The target is a TonB C-terminal domain-containing protein from Xanthomonadaceae.

Target sequence: MNTMRASGRGVLLTAAALLAACATPPTVEPLPAPRHGDVGASLRAPSSDTPRMALARHERFVYPTLEAPVAMPPYPAALLPERLAPVDVCVDVVVGADGDVGAVTEREDADCARAPDGLHAAFVEPTHDAIRAWRYMPALRCTAPLEYAGDDPCSADGVVETAVPVRLSYAIRFSQRDGTPQVERGD

Starting minibinder: MKYRRLRVRFEDGEVISVNIPADFPLDGDDFVDVSDDVIVNRILTLKDKKGREVYIPLPDPINKQ

Co-folded model of the target and the binder:
């Protein structure tokens, strides 16, 4: 099934290469099995310059929702041999009132592990490209009429819903692991 | 597209409001309880009966009463 690279469909894994390999003493490999990258996202505390929304008692915030599928940036394949420690690209992402991603701005922080020796840009570019393709259901502010006495302004008769932009702070973490390679793309 | 609101209650009792697709069948129509195990790295994952997922980033409260 999905176990193989696209290296020639119908190529017998037990072809001449396997027969030759079985006849020779194995060479001790100094390195583990092939490496591949893992990329994940986590939400950070807001940057100190992030505007705060003040809400009155008859108002309620509706959180923005990121829609699936969410394409993560790929680990830069050319950097797998460097065996880097985990790398963070920390970004502020503006989600517009229309749910589209606007500005994506890298932020530096001591908690955001950088790649060494000028390699960091190779992680930043795919991060920006991926996040700009993300889609959200936008954040809303619900405003109930002032006479509303309940505990859920968004459910009030006469509620006004206003889409609002929000800034979200993410850490995109690039890491490597050893193991059997697997391909789970719907390409 | 068409959205509907959902209230989500966490294990600590806090309730938030989120938008989900209007056709996002859940066991609760407009109010669900979630456990902490569907929150990974401050991102909540909700999954409907059809296997569709949405992700809600959970920033610190903007203004908490």
């Amino acid at each position: 099934m999905n176990t193989m690279r696209a290296s020639g469909r119908g190529v017998l894994l037990t072809a001449a290469a396997l027969l030759a390999a079985c006849a020779t003493p194995p060479t001790v490999e100094p390195l583990p099995a092939p490496r591949h990258g893992d990329v994940g996202a986590s939400l950070r505390a807001p940057s100190s310059d992030t505007p705060r929304m003040a809400l009155a008692r008859h108002e309620r915030f509706v959180y923005p929702t990121l829609e699936a599928p969410v394409a993560m940036p790929p680990y830069p394949a050319a950097l797998l041999p460097e065996r880097l420690a985990p790398v963070d690209v920390c970004v502020d992402v503006v989600v517009g009132a229309d749910g589209d991603v606007g500005a994506v701005t890298e932020r530096e922080d001591a908690d955001c592990a950088r790649a060494p020796d000028g390699l960091h840009a190779a992680f930043v570019e795919p991060t920006h490209d991926a996040i700009r393709a993300w889609r959200y259901m936008p954040a809303l502010r619900c405003t109930a009429p002032l006479e509303y006495a309940g505990d859920d302004p968004c459910s009030a008769d006469g509620v006004v819903e206003t889409a609002v932009p929000v800034r979200l702070s993410y850490a995109i973490r690039f890491s490597q692991r050893d193991g059997t390679p697997q391909v789970e793309r719907g390409d | 597209m068409k959205y509907r609101r959902l209230r989500v209650r966490f294990e600590d009792g806090e309730v938030i409001s989120v938008n989900i697709p209007a056709d996002f069948p859940l066991d609760g129509d407009d109010f669900v309880d979630v456990s902490d195990d569907v929150i990974v790295n401050r991102i909540l994952t909700l999954k409907d009966k059809k296997g569709r997922e949405v992700y809600i980033p959970l920033p610190d409260p903007i203004n908490k009463q």

All structures here were modeled, so every effect on binding is a prediction rather than a measurement.

I43L+Y55G+P57L+I62L ranked far lower than the starting design, which served as the reference. No reliable pose emerged. In the reference, the binder's Tyr55 paired through its backbone with target Leu66 and rested against Val70, while the binder's neighboring Pro57 lay among target Leu43, Pro64 and Leu168. Trading a ring for flexible glycine and a compact proline for leucine may have unsettled this strand.

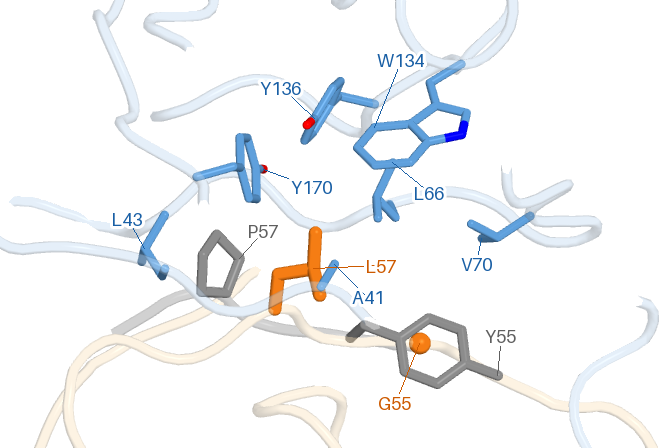
P57L and Y55G near target Leu43, Leu66 and Val70, with old side chains gray, new ones orange and target residues blue. In every panel, a dashed line is a polar contact in that particular model; only those that persist from model to model count as bonds in the text.

P59F+I62P ranked higher and became the reference. In the binder's C-terminal loop, Pro59 had reached only target Leu43 and Tyr63. Phenylalanine settled among target Phe61, Tyr63, Pro64, Val166 and Leu168, and its backbone hydrogen-bonded to Tyr63. The binder's new Pro62 kept the contact with target Phe61 and added Met53 and Leu55. Covering this nonpolar surface probably helped, though the replacements were not tested separately.

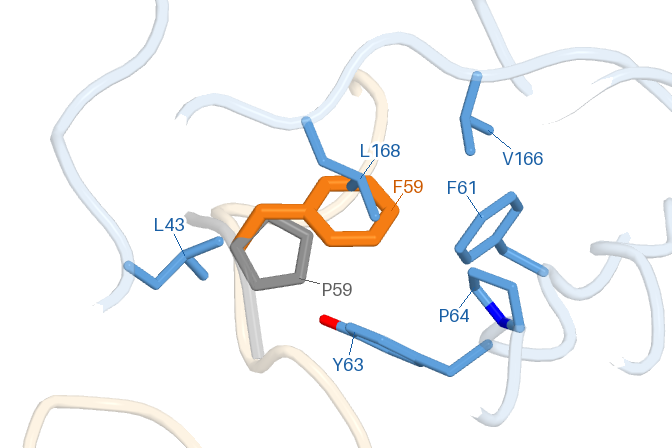
P59F among target Phe61, Tyr63, Pro64, Val166 and Leu168.

With Y3Q+E53F+P61V+P62W, the design ranked lower. The binder's Val61 gained nonpolar contacts, but tryptophan at 62 left the target's Leu55 and Phe61 for Arg52 and the Met53 backbone. The binder's Gln3 lacked tyrosine's contact with target Pro138, and its Ser17 lost a hydrogen bond to target Arg60. These losses may have outweighed the gains.

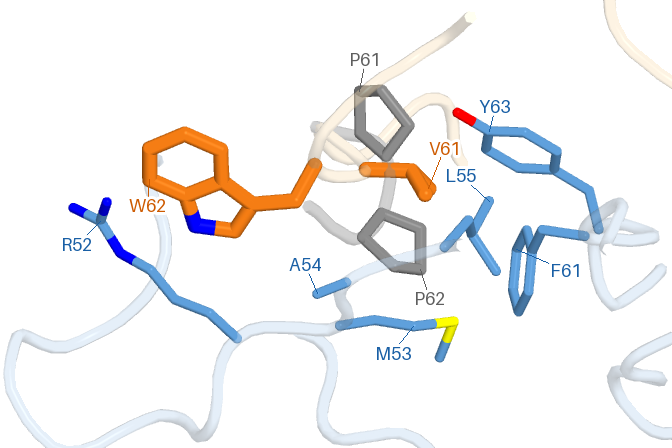
P62W and P61V beside target Arg52, Met53, Leu55 and Phe61.

N19R+R42Y+F59W+P61V ranked far lower. Tryptophan at binder position 59 lay along the target stretch from Leu43 to Pro46, outside the pocket that phenylalanine had filled, suggesting that the larger ring did not fit. On the binder's second strand, Arg19 also lacked the backbone pairing that asparagine had made with target Tyr63.

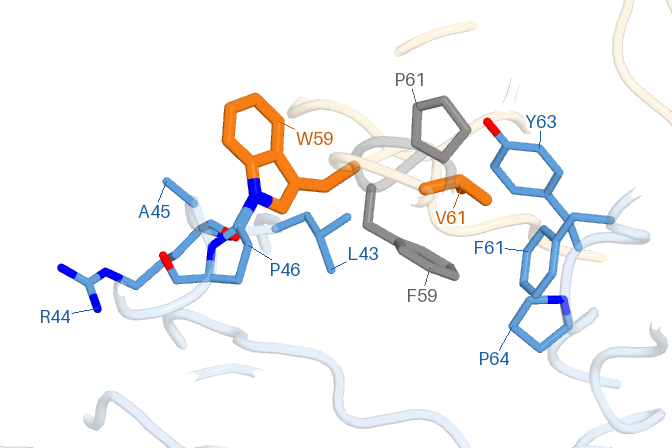
F59W and P61V with target Leu43, Pro46, Phe61 and Tyr63.

S17I+V18F+R42Q+L58W fell far lower in the ranking, and its placement on the target was uncertain. The binder's Ser17 had hydrogen-bonded to target Arg60 and paired with the Tyr63 backbone, a residue that the binder's Val18 also touched. Isoleucine has no hydroxyl to offer, and the added bulk may have crowded the paired strands, but the cause could not be isolated.

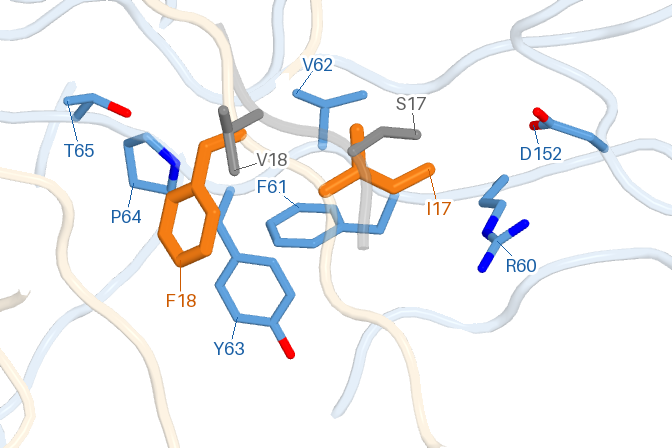
S17I and V18F next to target Arg60, Val62 and Tyr63.

A lower rank followed Y3R+N41F+R42Q+F59V. Binder positions 41 and 42 kept their contacts around target Leu43, while Arg3 lost target Pro138. Valine at 59 still met the target's Phe61, Tyr63 and Leu168, but no longer Pro64 or Val166, and the backbone hydrogen bond disappeared. Valine was suitably nonpolar but probably too short for the pocket.

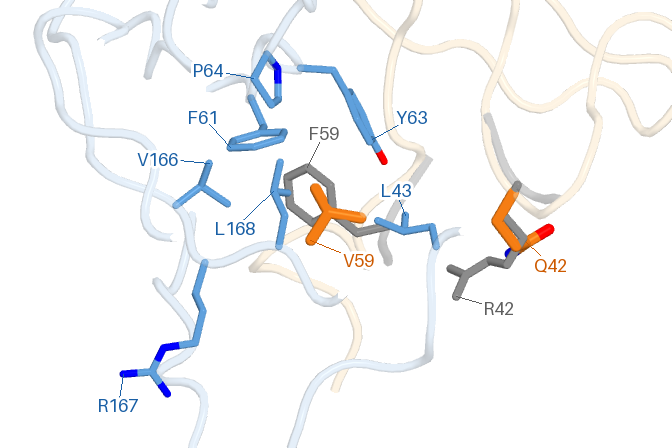
F59V and R42Q near target Leu43, Phe61, Tyr63 and Leu168.

I20L+E53Q+F59H+N63Y ranked far lower. The binder's His59 preserved the backbone hydrogen bond to target Tyr63 but lost Phe61, Pro64 and Val166, so a smaller, more polar ring seemed a poor substitute. Tyrosine at binder position 63 merely retained asparagine's backbone bonds to target Met53 and Leu55. Positions 20 and 53 of the binder stayed peripheral.

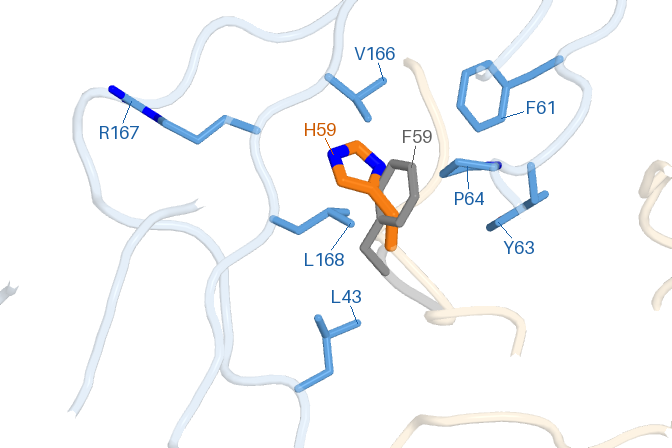
F59H facing target Phe61, Tyr63, Pro64 and Leu168.

F31M+N41D+E53K+N63F ranked higher, and all four replacements passed into the new reference. Phenylalanine at binder position 63 nestled against target Met53, Leu55, Phe61 and Val164, where asparagine had made only backbone bonds. The binder's Pro62 and Lys64 now supplied backbone pairing with that target segment, and its Arg42 gained a hydrogen bond to the target's Arg44 backbone. Contacts at binder positions 31, 41 and 53 were unchanged, making the new ring the likeliest, though unproven, contributor.

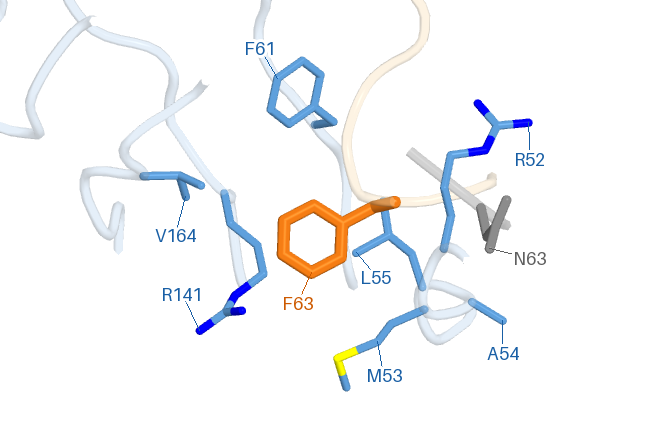
N63F against target Met53, Leu55, Phe61 and Val164.

D60S+Q65W ranked lower than this reference. The binder's terminal Gln65 had lain against target Leu55 and hydrogen-bonded to the Glu59 backbone, whereas tryptophan only grazed Ala54 and Leu55. Serine at binder position 60 gave up aspartate's faint contacts with target Pro46 and Arg52. The large ring apparently found nothing to compensate for the lost polar bond.

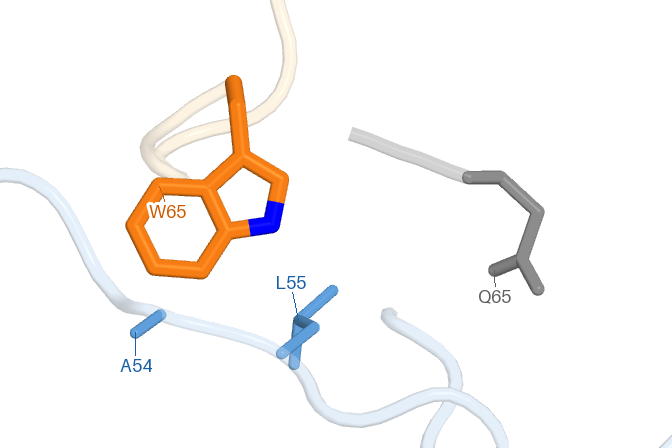
Q65W near target Ala54 and Leu55, with the old binder superimposed on the new pose.

The combination R42F+K53R+D60T+F63V ranked far lower. The binder's Val63 only skimmed the patch that phenylalanine had covered, and its neighbors Pro62 and Lys64 lost their backbone bonds to the target. This suggested that the ring helped hold the whole tail in place. Phenylalanine at binder position 42 still touched target Leu43 but lacked arginine's hydrogen bond to Arg44.

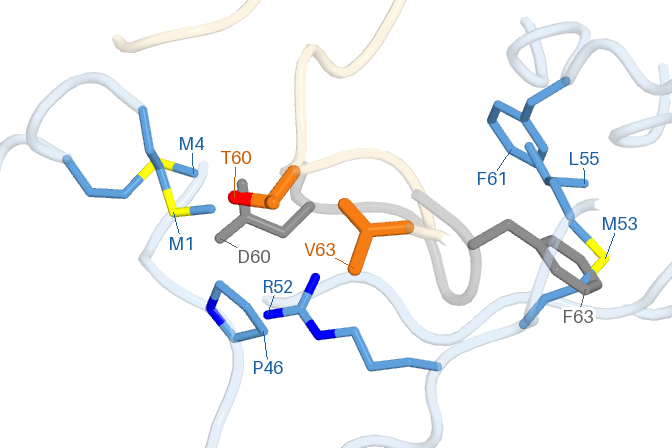
F63V and D60T near target Arg52, Met53, Leu55 and Phe61.

S17T+N19G+L58Q+F63V also ranked far lower. Despite its hydroxyl, the binder's Thr17 did not reproduce the bond to target Arg60. Glycine at 19 kept only the backbone bond to target Thr65, surrendering asparagine's links to Val62, Tyr63, Met137 and Pro138. The binder's Val63 had no lasting contact, so both the strand and the tail lost support.

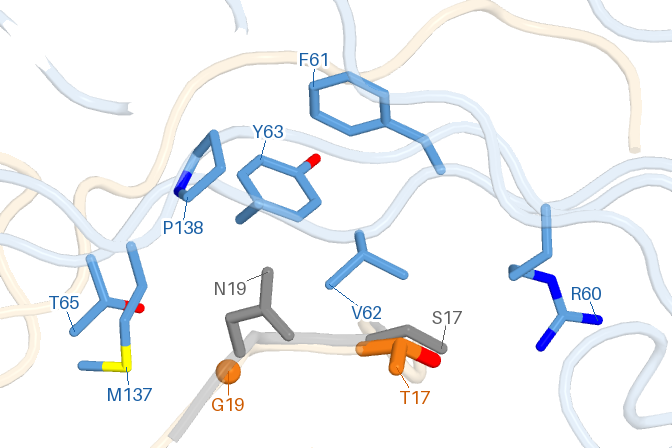
N19G and S17T alongside target Arg60, Val62, Tyr63, Thr65 and Pro138.

V18A+V38S ranked about level with the reference and was not carried forward. Valine and alanine at binder position 18 both only brushed target Val62, Tyr63 and Thr65, and neither residue at 38 engaged the target consistently. Small shifts elsewhere included a new salt bridge from binder Arg52 to target Glu67. Neither valine appeared essential.

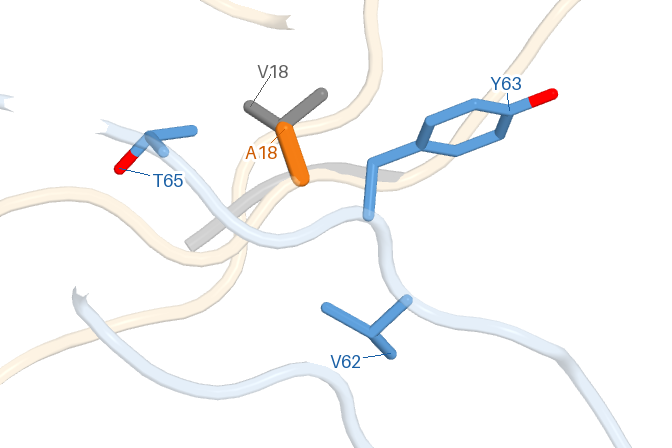
V18A beside target Val62, Tyr63 and Thr65.

I16F+V18A+I43L+P57Q ranked far lower and gave no dependable model of the complex. Since V18A had been tolerated, suspicion fell on the other replacements. Glutamine put a polar group where the binder's Pro57 had met nonpolar target Leu43, Pro64 and Leu168. The binder's Ile16 and Ile43 had touched target Tyr63 and Ala41, respectively, and altering their shapes may also have mattered.

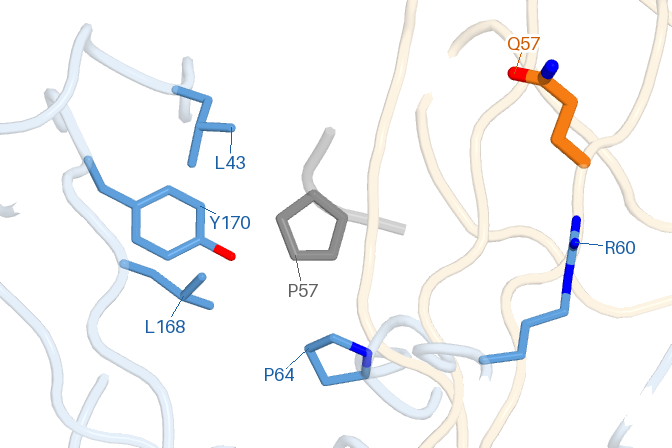
P57Q near target Leu43, Pro64 and Leu168, with the variant superimposed on the earlier design's pose.

V54T+P57D ranked lower. The binder's Asp57 formed a hydrogen bond with target Tyr170 and a salt bridge with Arg185, but abandoned Pro64 and Leu168. Along the same binder strand, Tyr55 lost its backbone pairing with target Leu66, and Thr54 and Ile56 drew away from target Thr65. The new polar bonds seemingly did not repay the loss of a closely seated strand.

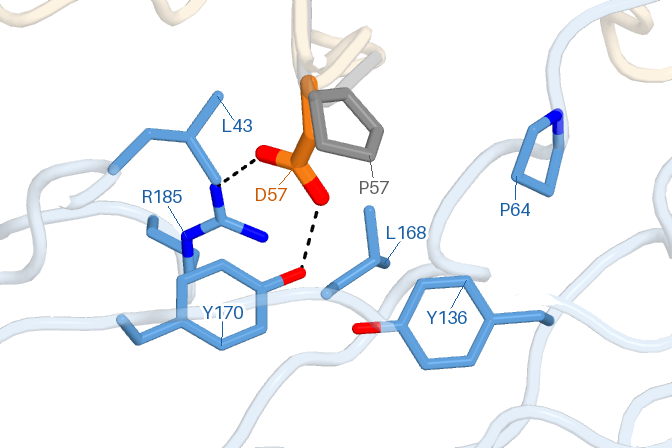
P57D among target Leu43, Leu168, Tyr170 and Arg185.

Y3F+N19K+I20V+R42E placed far lower in the ranking. Phenylalanine at binder position 3 kept the contact with target Met137, but Lys19 lacked asparagine's hydrogen bonds to the Tyr63 and Pro138 backbones. The binder's Glu42 disengaged from target Leu43 and Arg44. As with arginine and glycine, lysine at 19 reproduced only part of the asparagine network, which may explain some of the decline.

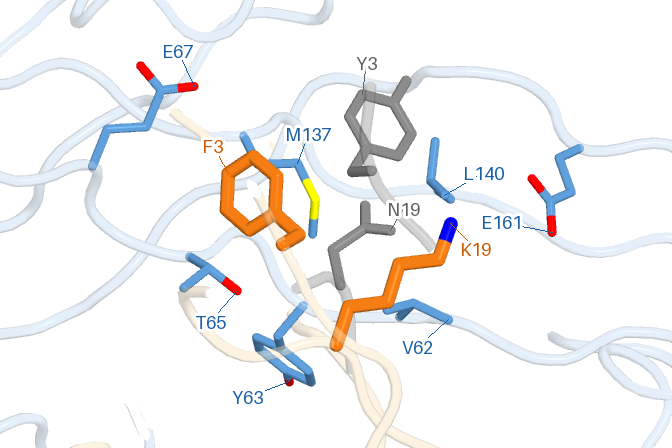
N19K and Y3F near target Val62, Tyr63, Thr65 and Met137.

For I16V+S17V+P61Y+F63E, the rank was lower. The binder's Tyr61 extended to target Met53 and Leu55, but Glu63 no longer held that nonpolar patch, where burying a charge would be costly. Valine at binder position 17 kept the strand pairing without the hydrogen bond to target Arg60, and Val16 still touched target Tyr63. The tyrosine may have offset some of the loss.

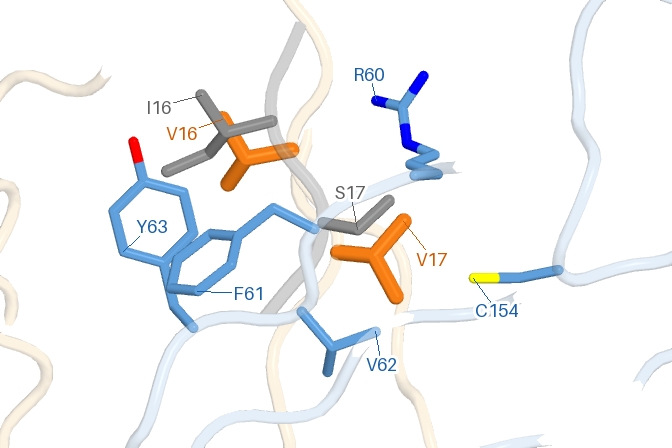
S17V and I16V beside target Arg60, Val62 and Tyr63.

I16Y+S17F+I20M+V54I ranked far lower. The binder's Phe17 reached target Asp152 but could not hydrogen-bond to Arg60, while the binder's Arg7 lost its close fit against Asp152 and its Arg42 lost the bond to target Arg44. The other replaced positions largely kept their partners. These modest changes did not fully explain so large a drop.

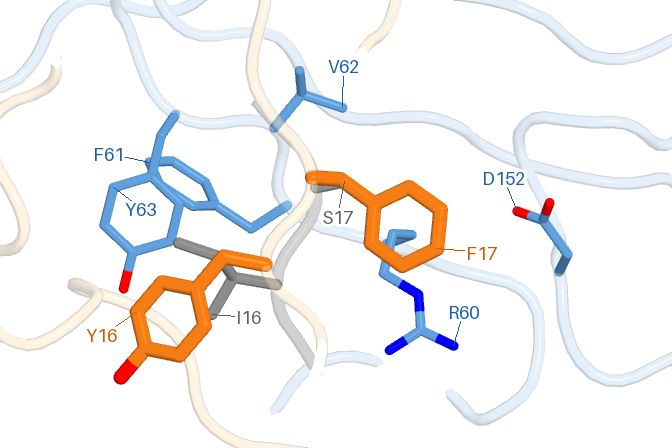
S17F and I16Y with target Arg60, Val62, Tyr63 and Asp152.

S17A+D41N+P62Q+K64R ranked lower. Alanine at binder position 17 again removed the bond to target Arg60, and Asn41 behaved like aspartate. The binder's Gln62 and Arg64 lost their backbone pairing with the target, and its Phe63 moved from target Met53, Leu55 and Phe61 toward Pro46 and Arg52. Proline's rigidity may have helped aim that ring, although the change at 64 could equally have displaced the tail.

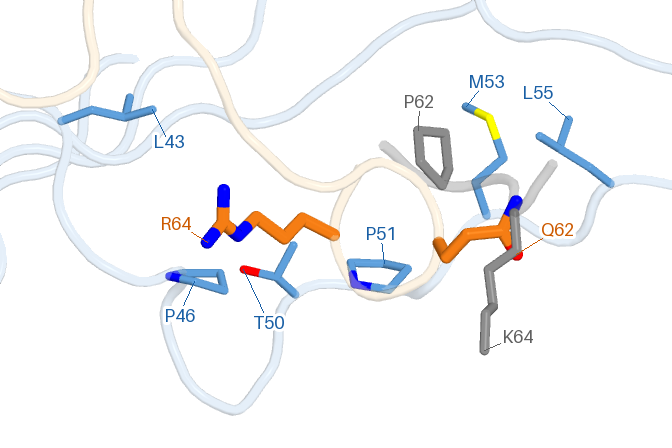
K64R and P62Q near target Pro46, Met53 and Leu55, with the old binder superimposed on the new pose.

The best design overall carried P59F+I62P and F31M+N41D+E53K+N63F. It ranked far higher than the starting design, and its interface was predicted with confidence.

Final sequence: MKYRRLRVRFEDGEVISVNIPADFPLDGDDMVDVSDDVIVDRILTLKDKKGRKVYIPLFDPPFKQ

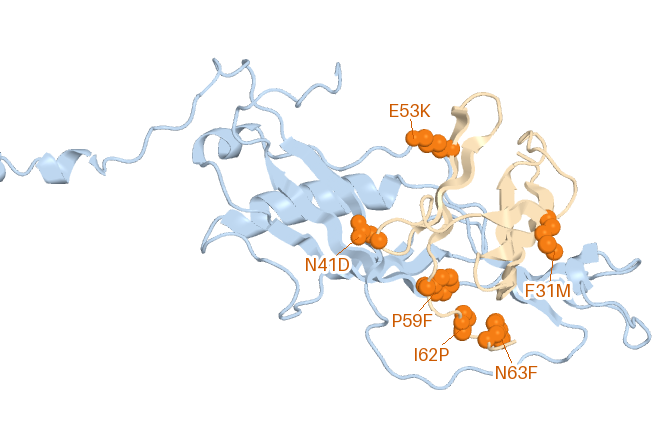
The whole final complex, with the target pale blue, the binder pale orange and side chains that differ from the start as orange spheres.

For this target, the predictions favored paired backbones reinforced by well-fitted nonpolar side chains, although the grouped replacements left individual contributions uncertain. The clearest preferences lay in the binder's tail. Phenylalanine at 59 filled the pocket formed by target Phe61, Tyr63, Pro64, Val166 and Leu168, and phenylalanine at 63 covered target Met53, Leu55, Phe61 and Val164. Proline at 62, lysine at 64 and glutamine at 65 accompanied that arrangement.

Along the binder's strands, the models favored a small hydroxyl-bearing serine at 17 for target Arg60, asparagine at 19 for the target's Pro138 backbone, tyrosine at 55 beside target Leu66 and Val70, and compact proline at 57 against target Leu43, Pro64 and Leu168. The binder's Arg42 bonded to the target's Arg44 backbone. Its Arg5 and Arg7, never replaced, formed salt bridges with target Glu161 and Asp152.

The choices to avoid, on these predictions, were larger, smaller or more polar residues at binder position 59, valine or glutamate at 63, replacements at 17, 19 or 57, and added bulk or polar bonds that came at the expense of backbone pairing.